# Building a Binder Around a Helix-End Cysteine

A lone cysteine near the end of a helix sits at the center of this site. Greasy side chains from the binder gather around it, positively charged residues line the helix leading up to it, and a loop rich in asparagine and proline follows it. It belongs to a TCA17-like protein from Saccharomycetaceae, shown here as a sequence that may be only one domain of the whole.

The binder is a 92-residue minibinder made mostly of helices. Every structure and every outcome below is computed, not measured, so laboratory experiments could tell a different story.

Target sequence: MSLVPCFVSLIDELDKPILIYVPNETENELNDVLKYNVLSNISLDYFESPLITWTSLDTKPLLKSIFQLEGVSVFGMLIKQTGLKIVIGFAQNTLNGGDDELKEIDQIFESVRKIYVRVKCNPLIANGDEISTVESLERKFDELFTSTEVEL

Starting binder sequence: MRRRRRRRRKIKLTDGQKEAVIRFLFRMAFGDGGPVSRGESREYAAIYEESRDYIKENLGKKMEKLIDKLADAESSEEIQKILDEIYDLFDN

The two are predicted to dock like this:
Amino acid sequence: MSLVPCFVSLIDELDKPILIYVPNETENELNDVLKYNVLSNISLDYFESPLITWTSLDTKPLLKSIFQLEGVSVFGMLIKQTGLKIVIGFAQNTLNGGDDELKEIDQIFESVRKIYVRVKCNPLIANGDEISTVESLERKFDELFTSTEVEL
Amino acid sequence: MRRRRRRRRKIKLTDGQKEAVIRFLFRMAFGDGGPVSRGESREYAAIYEESRDYIKENLGKKMEKLIDKLADAESSEEIQKILDEIYDLFDN
């Protein structure tokens, strides 16, 4: 049983939203989805903040806790080479503050980043246009974050 | 617009296009916070998108397997090894 985000947002180098994905969106109220869009937009100011260090000398992007608002803890990661911003929110009531929590969050960010690499780089998955890219990302995020178990 | 040229013949990638594809893939996979030119990143991405049909039709599943390895790579050394394999596909 893994920690499940309430939203995953991918934002390009020009601050244009690529996708805001909400796991089990049909089970969420419209107001919650709108809140997640607002939280994603607020995060953009933090990526421009000179007070936050988003890059390091090592080979891994830095995971940052950005802010907490309206029951959601928002984390961010900047992929400097392409300018991709990954913003993921977690409902505070699903976070316990334990030592393994950051490892779980980091694994979620890595899974999202790897999916993005697969979708953008695998010519058999998407045609390179925005629509097919979004559809492919949604499908892979559904596979990652939604449990559909069929015992065969 | 340029559909007629592409439909009439499949143009092999030039050496410059191959290099741009490799640089695009390196930038996509490499999570290091080193220096980045936004102009270069957009240029490499554009060349990759122009090359997508060629890659799909000629490298297909071999490319798919290498991209999956690339997405899972954990070091720049691993990434470079995979990119060398991709570059070799272009020559064969």

The cysteine is C121 of the target. In the starting design, the binder's L25, M28, Y48 and I67 all touch it. Beyond it, the binder's R52, I55, K56, M63 and E64 cover the target loop from N122 to N127. The binder's D68 and D72 form salt bridges with R118 of the target, and D72 also pairs with K114. At the other edge, the binder's first loop, residues 30 to 36, lies near target residues T59 to P61 and the strand around Q81.

Each trial changes the baseline, the best design so far. A mutation is carried forward only if the prediction improves.

## Trial 1: D68→A

Effect on affinity, D68→A: none expected. The baseline stays as it is.

Position 68 is on the binder's third helix, where aspartate forms a salt bridge with the target's R118. Alanine still touches R118 but cannot pair with its charge. A likely reason the loss costs so little is that the binder's D72 also offers R118 a negative charge.

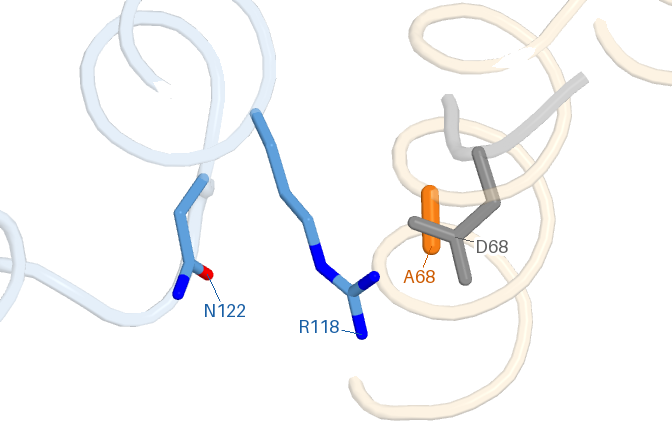
D68→A on the binder, with target residues R118 and N122; the old side chain is gray, the new one orange and the target's residues blue. The close-ups each come from a single predicted structure, whose polar contacts are dashed; the description keeps to bonds found in a majority of the models.

## Trial 2: A71→N

One would expect the A71→N variant, compared with the baseline, to bind the target far more weakly. The mutation is dropped.

A71 is also on the third helix, resting against the target's K114, V117 and R118. With asparagine there, the model no longer settles on a trustworthy placement for the binder, so there are no new contacts to read. Asparagine is larger and more polar than alanine, and either property may be unwelcome in a spot this close to the target helix.

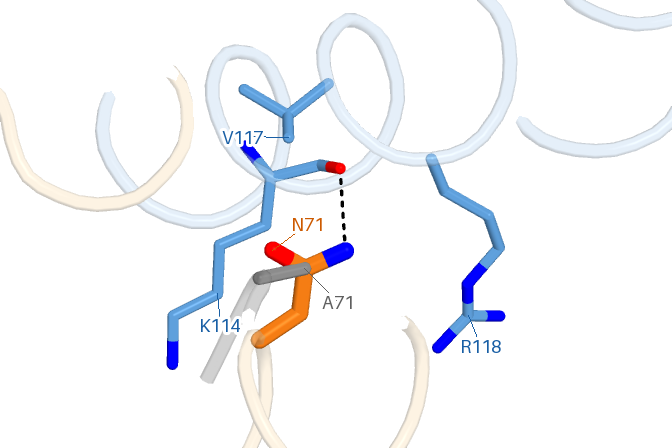
A71→N on the binder, with target residues K114, V117 and R118.

## Trial 3: A71→W

A71→W is likely, relative to the baseline, highly detrimental to binding the target. The alanine stays.

Tryptophan takes the same position beside K114, V117 and R118, and again no reliable placement emerges. It is greasy where asparagine is polar, but both are bigger than alanine. Size is therefore the simplest inference that covers both results: the helices may sit too close together here for a larger side chain.

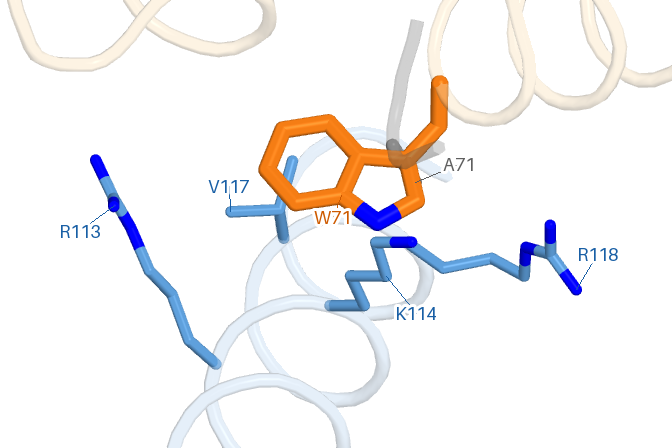
A71→W on the binder, with target residues R113, K114, V117 and R118.

## Trial 4: D32→S

In the D32→S variant, the bond with the target is predicted to be stronger than in the baseline. The serine is carried forward.

D32 is in the binder's first loop, against the target's T59. Serine gives up that contact, while its backbone gains a hydrogen bond to Q81 of the target. Aspartate brings a full negative charge to a neutral threonine, with no salt bridge to repay it, so removing that charge may be what helps.

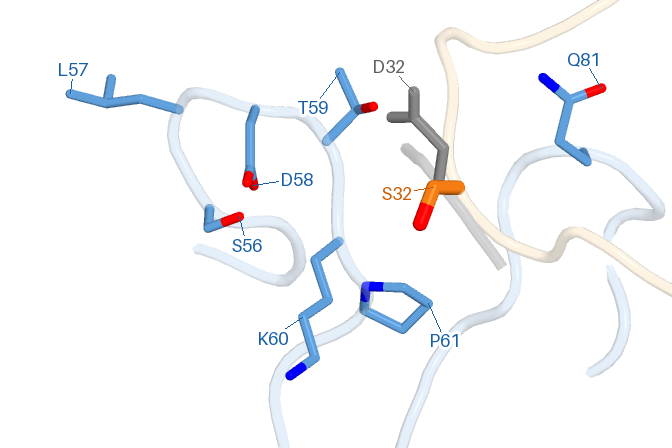
D32→S on the binder, with target residues S56, L57, D58, T59, K60, P61 and Q81.

## Trial 5: R38→E

Effect on affinity, R38→E: none expected. The baseline keeps its arginine.

R38 is on the binder's second helix and lies against the target's E13 and L14. Glutamate reverses the charge and loses both contacts. A penalty would seem natural, since arginine suits an acidic neighbor, yet none is predicted. Perhaps R42, one turn along the same helix, already satisfies E13 with its salt bridge.

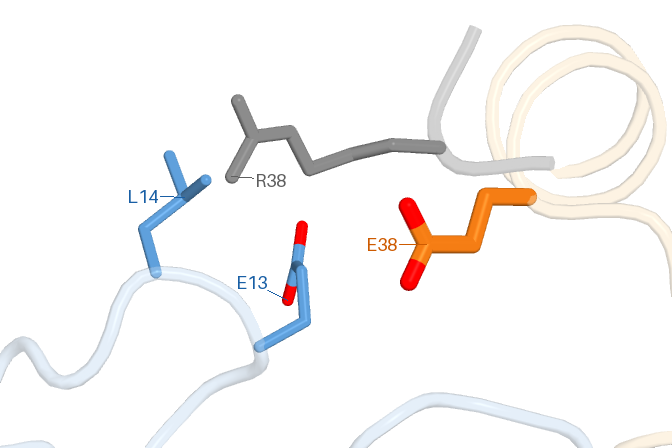
R38→E on the binder, with target residues E13 and L14.

## Trial 6: G31→P

One would expect the G31→P variant, compared with the baseline, to bind the target much more tightly. The proline is carried forward.

G31 is in the first loop, next to S32. With no side chain, it makes only faint contact with the target's T59, P61, I79 and Q81. Proline rests firmly against P61, I79 and R113. The likely gain is twofold: a nonpolar surface for P61 and I79, and a stiffer loop that loses less freedom on binding.

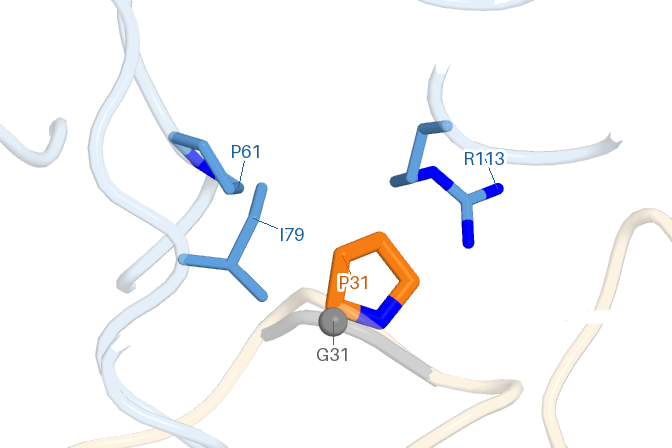
G31→P on the binder, with target residues P61, I79 and R113.

## Trial 7: E74→D

E74→D is likely, relative to the baseline, neutral for binding the target. It is not carried forward.

E74 is in the loop after the third helix and forms a salt bridge with the target's K114. Aspartate has the same charge on a shorter side chain, and it keeps that bridge, though it also sits near the target's E110, which is negative too. Keeping the charge pair probably explains why so little changes.

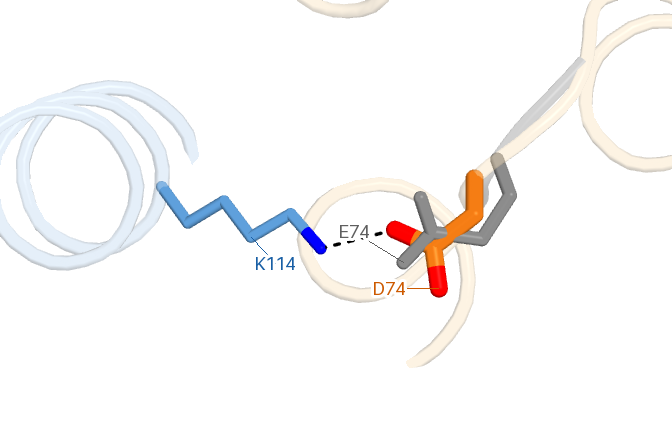
E74→D on the binder, with target residue K114.

## Trial 8: M28→L

In the M28→L variant, the bond with the target is predicted to be weaker than in the baseline. The methionine stays.

M28 is on the first helix, against the target's Y116, K120 and C121. Leucine keeps all three contacts and adds T82, so the contact list does not explain the loss. Both side chains are greasy, but methionine is longer and more flexible, and it may simply fill this uneven surface better.

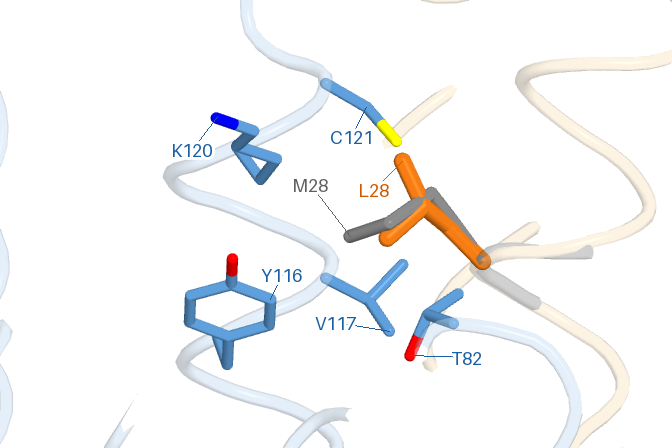
M28→L on the binder, with target residues T82, Y116, V117, K120 and C121.

## Trial 9: K12→P

Effect on affinity, K12→P: beneficial, according to the model. The proline is carried forward.

K12 is in a loop near the start of the binder, away from the target, and neither lysine nor proline makes a lasting contact with it. The only recorded change is a loss, the backbone hydrogen bond from S32 to Q81. The contacts therefore give no reason for the gain. An effect on the binder's own fold is possible, but unproven.

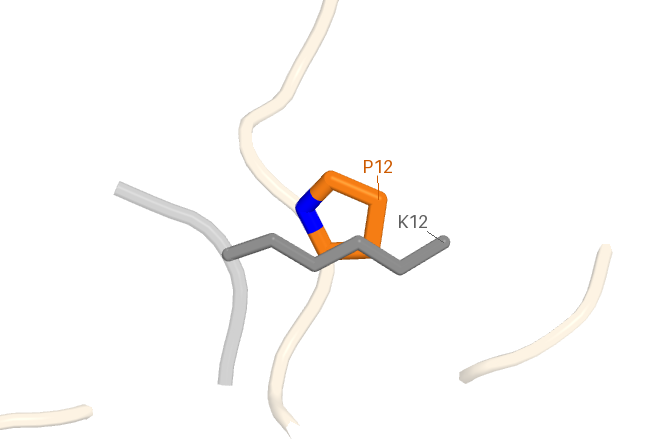
K12→P on the binder, with no target residue close enough to be drawn.

## Trial 10: R27→H + S41→F + D68→N

One would expect the R27→H + S41→F + D68→N variant, compared with the baseline, to bind the target more tightly. All three mutations are carried forward.

On the first helix, position 27 only grazes the target's Q81 and T82, as arginine or as histidine. On the second helix, S41 hardly reaches Q81, whereas phenylalanine lies against both Q81 and T82. On the third, D68 trades its salt bridge with R118 for a hydrogen bond from asparagine. The phenylalanine adds the most new contact, so its larger greasy surface may contribute, but the trial cannot divide the credit among the three.

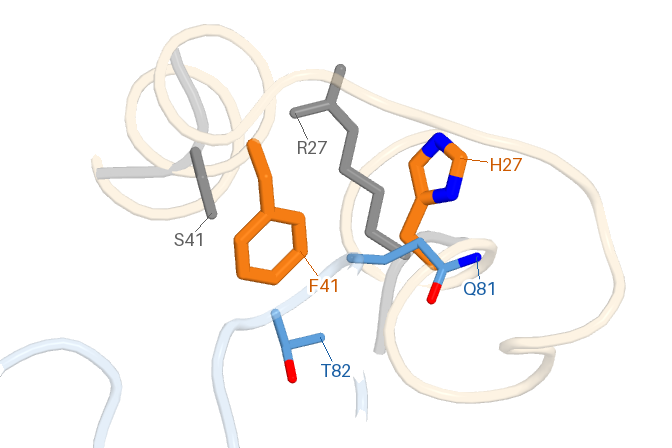
R27→H and S41→F on the binder, with target residues Q81 and T82.

## Trial 11: E64→Y

E64→Y is likely, relative to the baseline, neutral for binding the target. The glutamate stays.

E64, on the third helix, makes a hydrogen bond to the target's N122 and also touches L124. Tyrosine loses that hydrogen bond but still covers N122 and L124, and it adds P123. A broad aromatic ring suits a proline, so the new contact may roughly pay for the lost one.

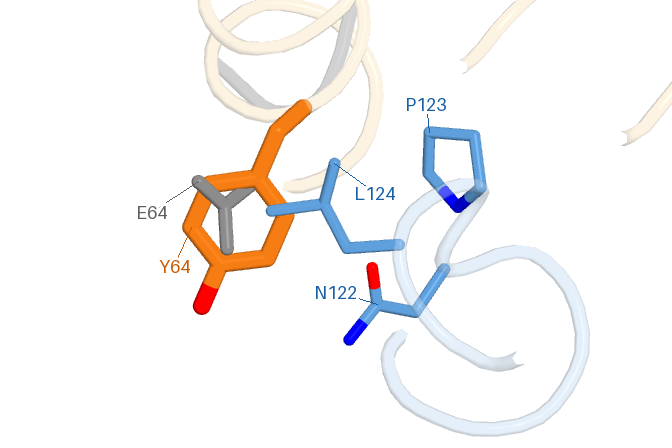
E64→Y on the binder, with target residues N122, P123 and L124.

## Trial 12: V36→I + F41→M + I47→T

In the V36→I + F41→M + I47→T variant, the bond with the target is predicted to be as strong as in the baseline. None of the three is carried forward.

In the first loop, isoleucine at 36 touches the target's Q81 just as valine does. On the second helix, methionine at 41 keeps the phenylalanine's contacts with Q81 and T82, while position 47 does not touch the target either way. Swapping one greasy side chain for another at 36 and 41 probably preserves most of the surface, though small opposing effects could be hidden in the sum.

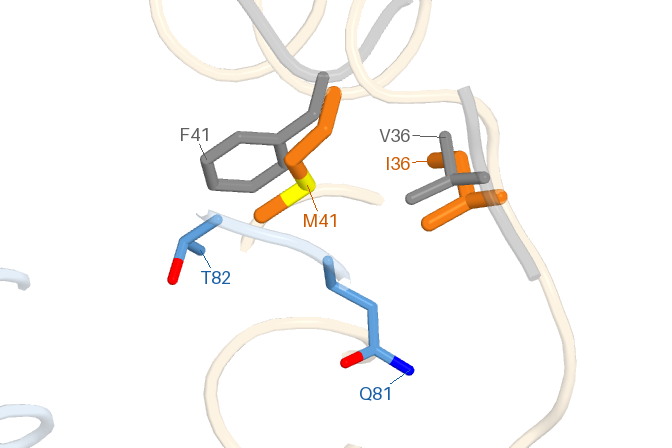
V36→I and F41→M on the binder, with target residues Q81 and T82.

## Trial 13: M1→S + E74→D + E85→K

Effect on affinity, M1→S + E74→D + E85→K: none expected. The baseline is unchanged.

Positions 1 and 85, near the two ends of the binder, have no lasting contact with the target before or after. At 74, aspartate again keeps the salt bridge with K114 and again sits near E110. The result fits the earlier test of E74→D alone: what seems to matter there is the negative charge, not the extra length.

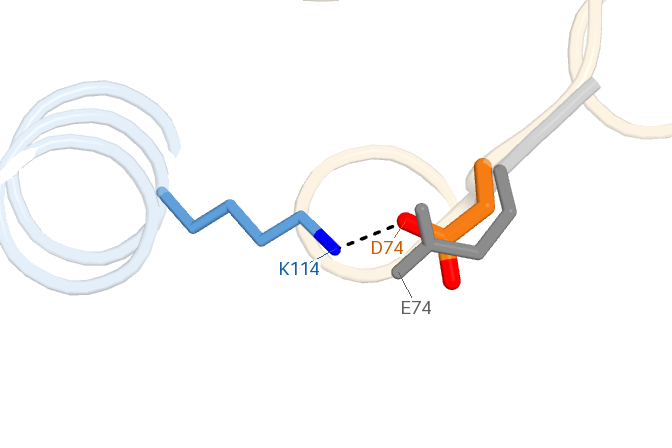
E74→D on the binder, with target residue K114.

## Trial 14: A29→L + E64→A + D72→E

One would expect the A29→L + E64→A + D72→E variant, compared with the baseline, to bind the target far more weakly. All three mutations are dropped.

On the first helix, A29 lightly meets the target's R113 and V117, and leucine presses more fully on V117. On the third, alanine at 64 loses the hydrogen bond to N122, while glutamate at 72 keeps the salt bridge with R118. Elsewhere, P31 loses its backbone hydrogen bonds to T59 and Q81. A bulkier residue at 29 might push the nearby loop out of place, but with three mutations together the cause remains open.

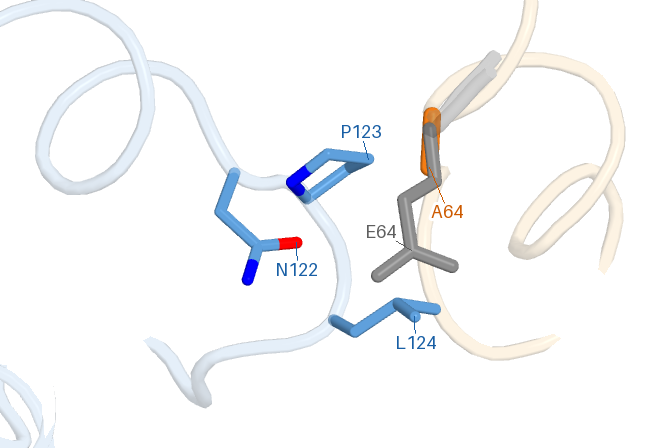
E64→A on the binder, with target residues N122, P123 and L124.

## Trial 15: P31→G

P31→G is likely, relative to the baseline, highly detrimental to binding the target. The proline stays.

This restores the original glycine in the first loop. Proline's contacts with P61 and R113 shrink to faint ones, and its backbone hydrogen bonds to T59 and Q81 disappear. Together with the opposite swap in trial 6, this points to position 31 itself: a rigid, nonpolar residue appears to suit this stretch of the target far better than a flexible one with no side chain.

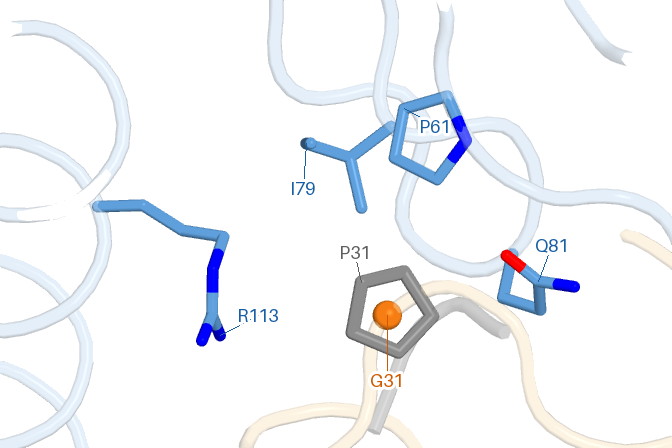
P31→G on the binder, with target residues P61, I79, Q81 and R113.

## Trial 16: S32→A

In the S32→A variant, the bond with the target is predicted to be as strong as in the baseline. The serine stays.

Next to that proline, both serine and alanine rest against the target's K60. Alanine has no hydroxyl group, and its absence seems to cost nothing. This fits the inference from D32→S that losing the aspartate's charge matters more than anything serine adds.

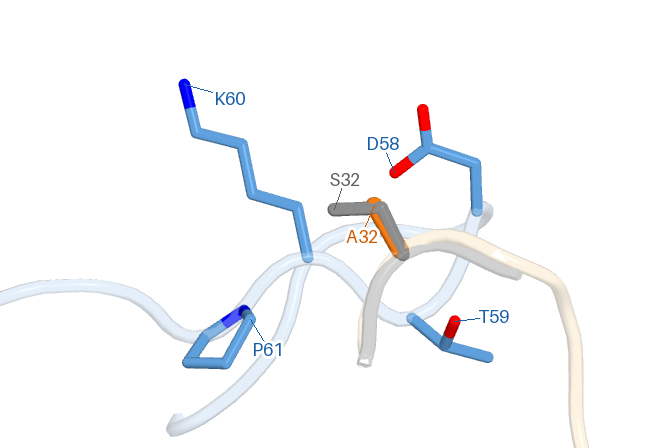
S32→A on the binder, with target residues D58, T59, K60 and P61.

## The final design

The overall best is the design from trial 10. It carries K12→P, R27→H, G31→P, D32→S, S41→F and D68→N, and is predicted to bind far more strongly than the starting design.

Final binder sequence: MRRRRRRRRKIPLTDGQKEAVIRFLFHMAFPSGGPVSRGEFREYAAIYEESRDYIKENLGKKMEKLINKLADAESSEEIQKILDEIYDLFDN

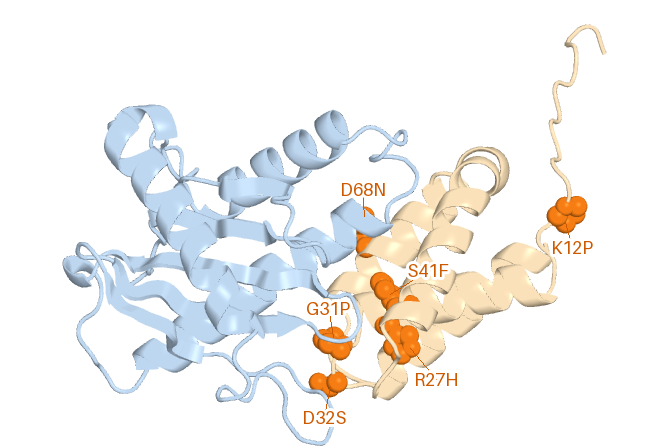
The whole final complex, with the target in pale blue, the binder in pale orange and the side chains that differ from the start as orange spheres.

## What this target wants from a binder

Around C121, the predictions favor greasy side chains. The binder's F24, L25, M28, Y48 and I67 all meet it in the final model, and at 28 methionine is preferred to leucine. The others were never varied, so their importance is inferred from contacts alone.

Against the target helix at K114, V117 and R118, position 71 should stay small. Asparagine and tryptophan both look very costly there.

In the first loop, proline at 31 has the clearest support, since it was tested in both directions. Position 32 does best without a negative charge, and serine or alanine will do. Near Q81 and T82, a greasy residue at 41 is reasonable, though it was only ever tested alongside other changes.

The positive charges on the target helix call for acidic partners, but not at every position. An acid at 74 holds K114 at either length, and D72 pairs with R118. At 68 the charge appears dispensable.

Over the loop from N122 to N127, R52, K56 and E64 supply polar contacts, while I55 and M63 cover P123. Position 64 tolerates tyrosine; alanine there remains unresolved, as does leucine at 29, because both were tested only within a losing combination.

Above all, avoid bulk at 71, glycine at 31 and a negative charge at 32. And as K12→P shows, a predicted gain can come from a residue that never touches the target.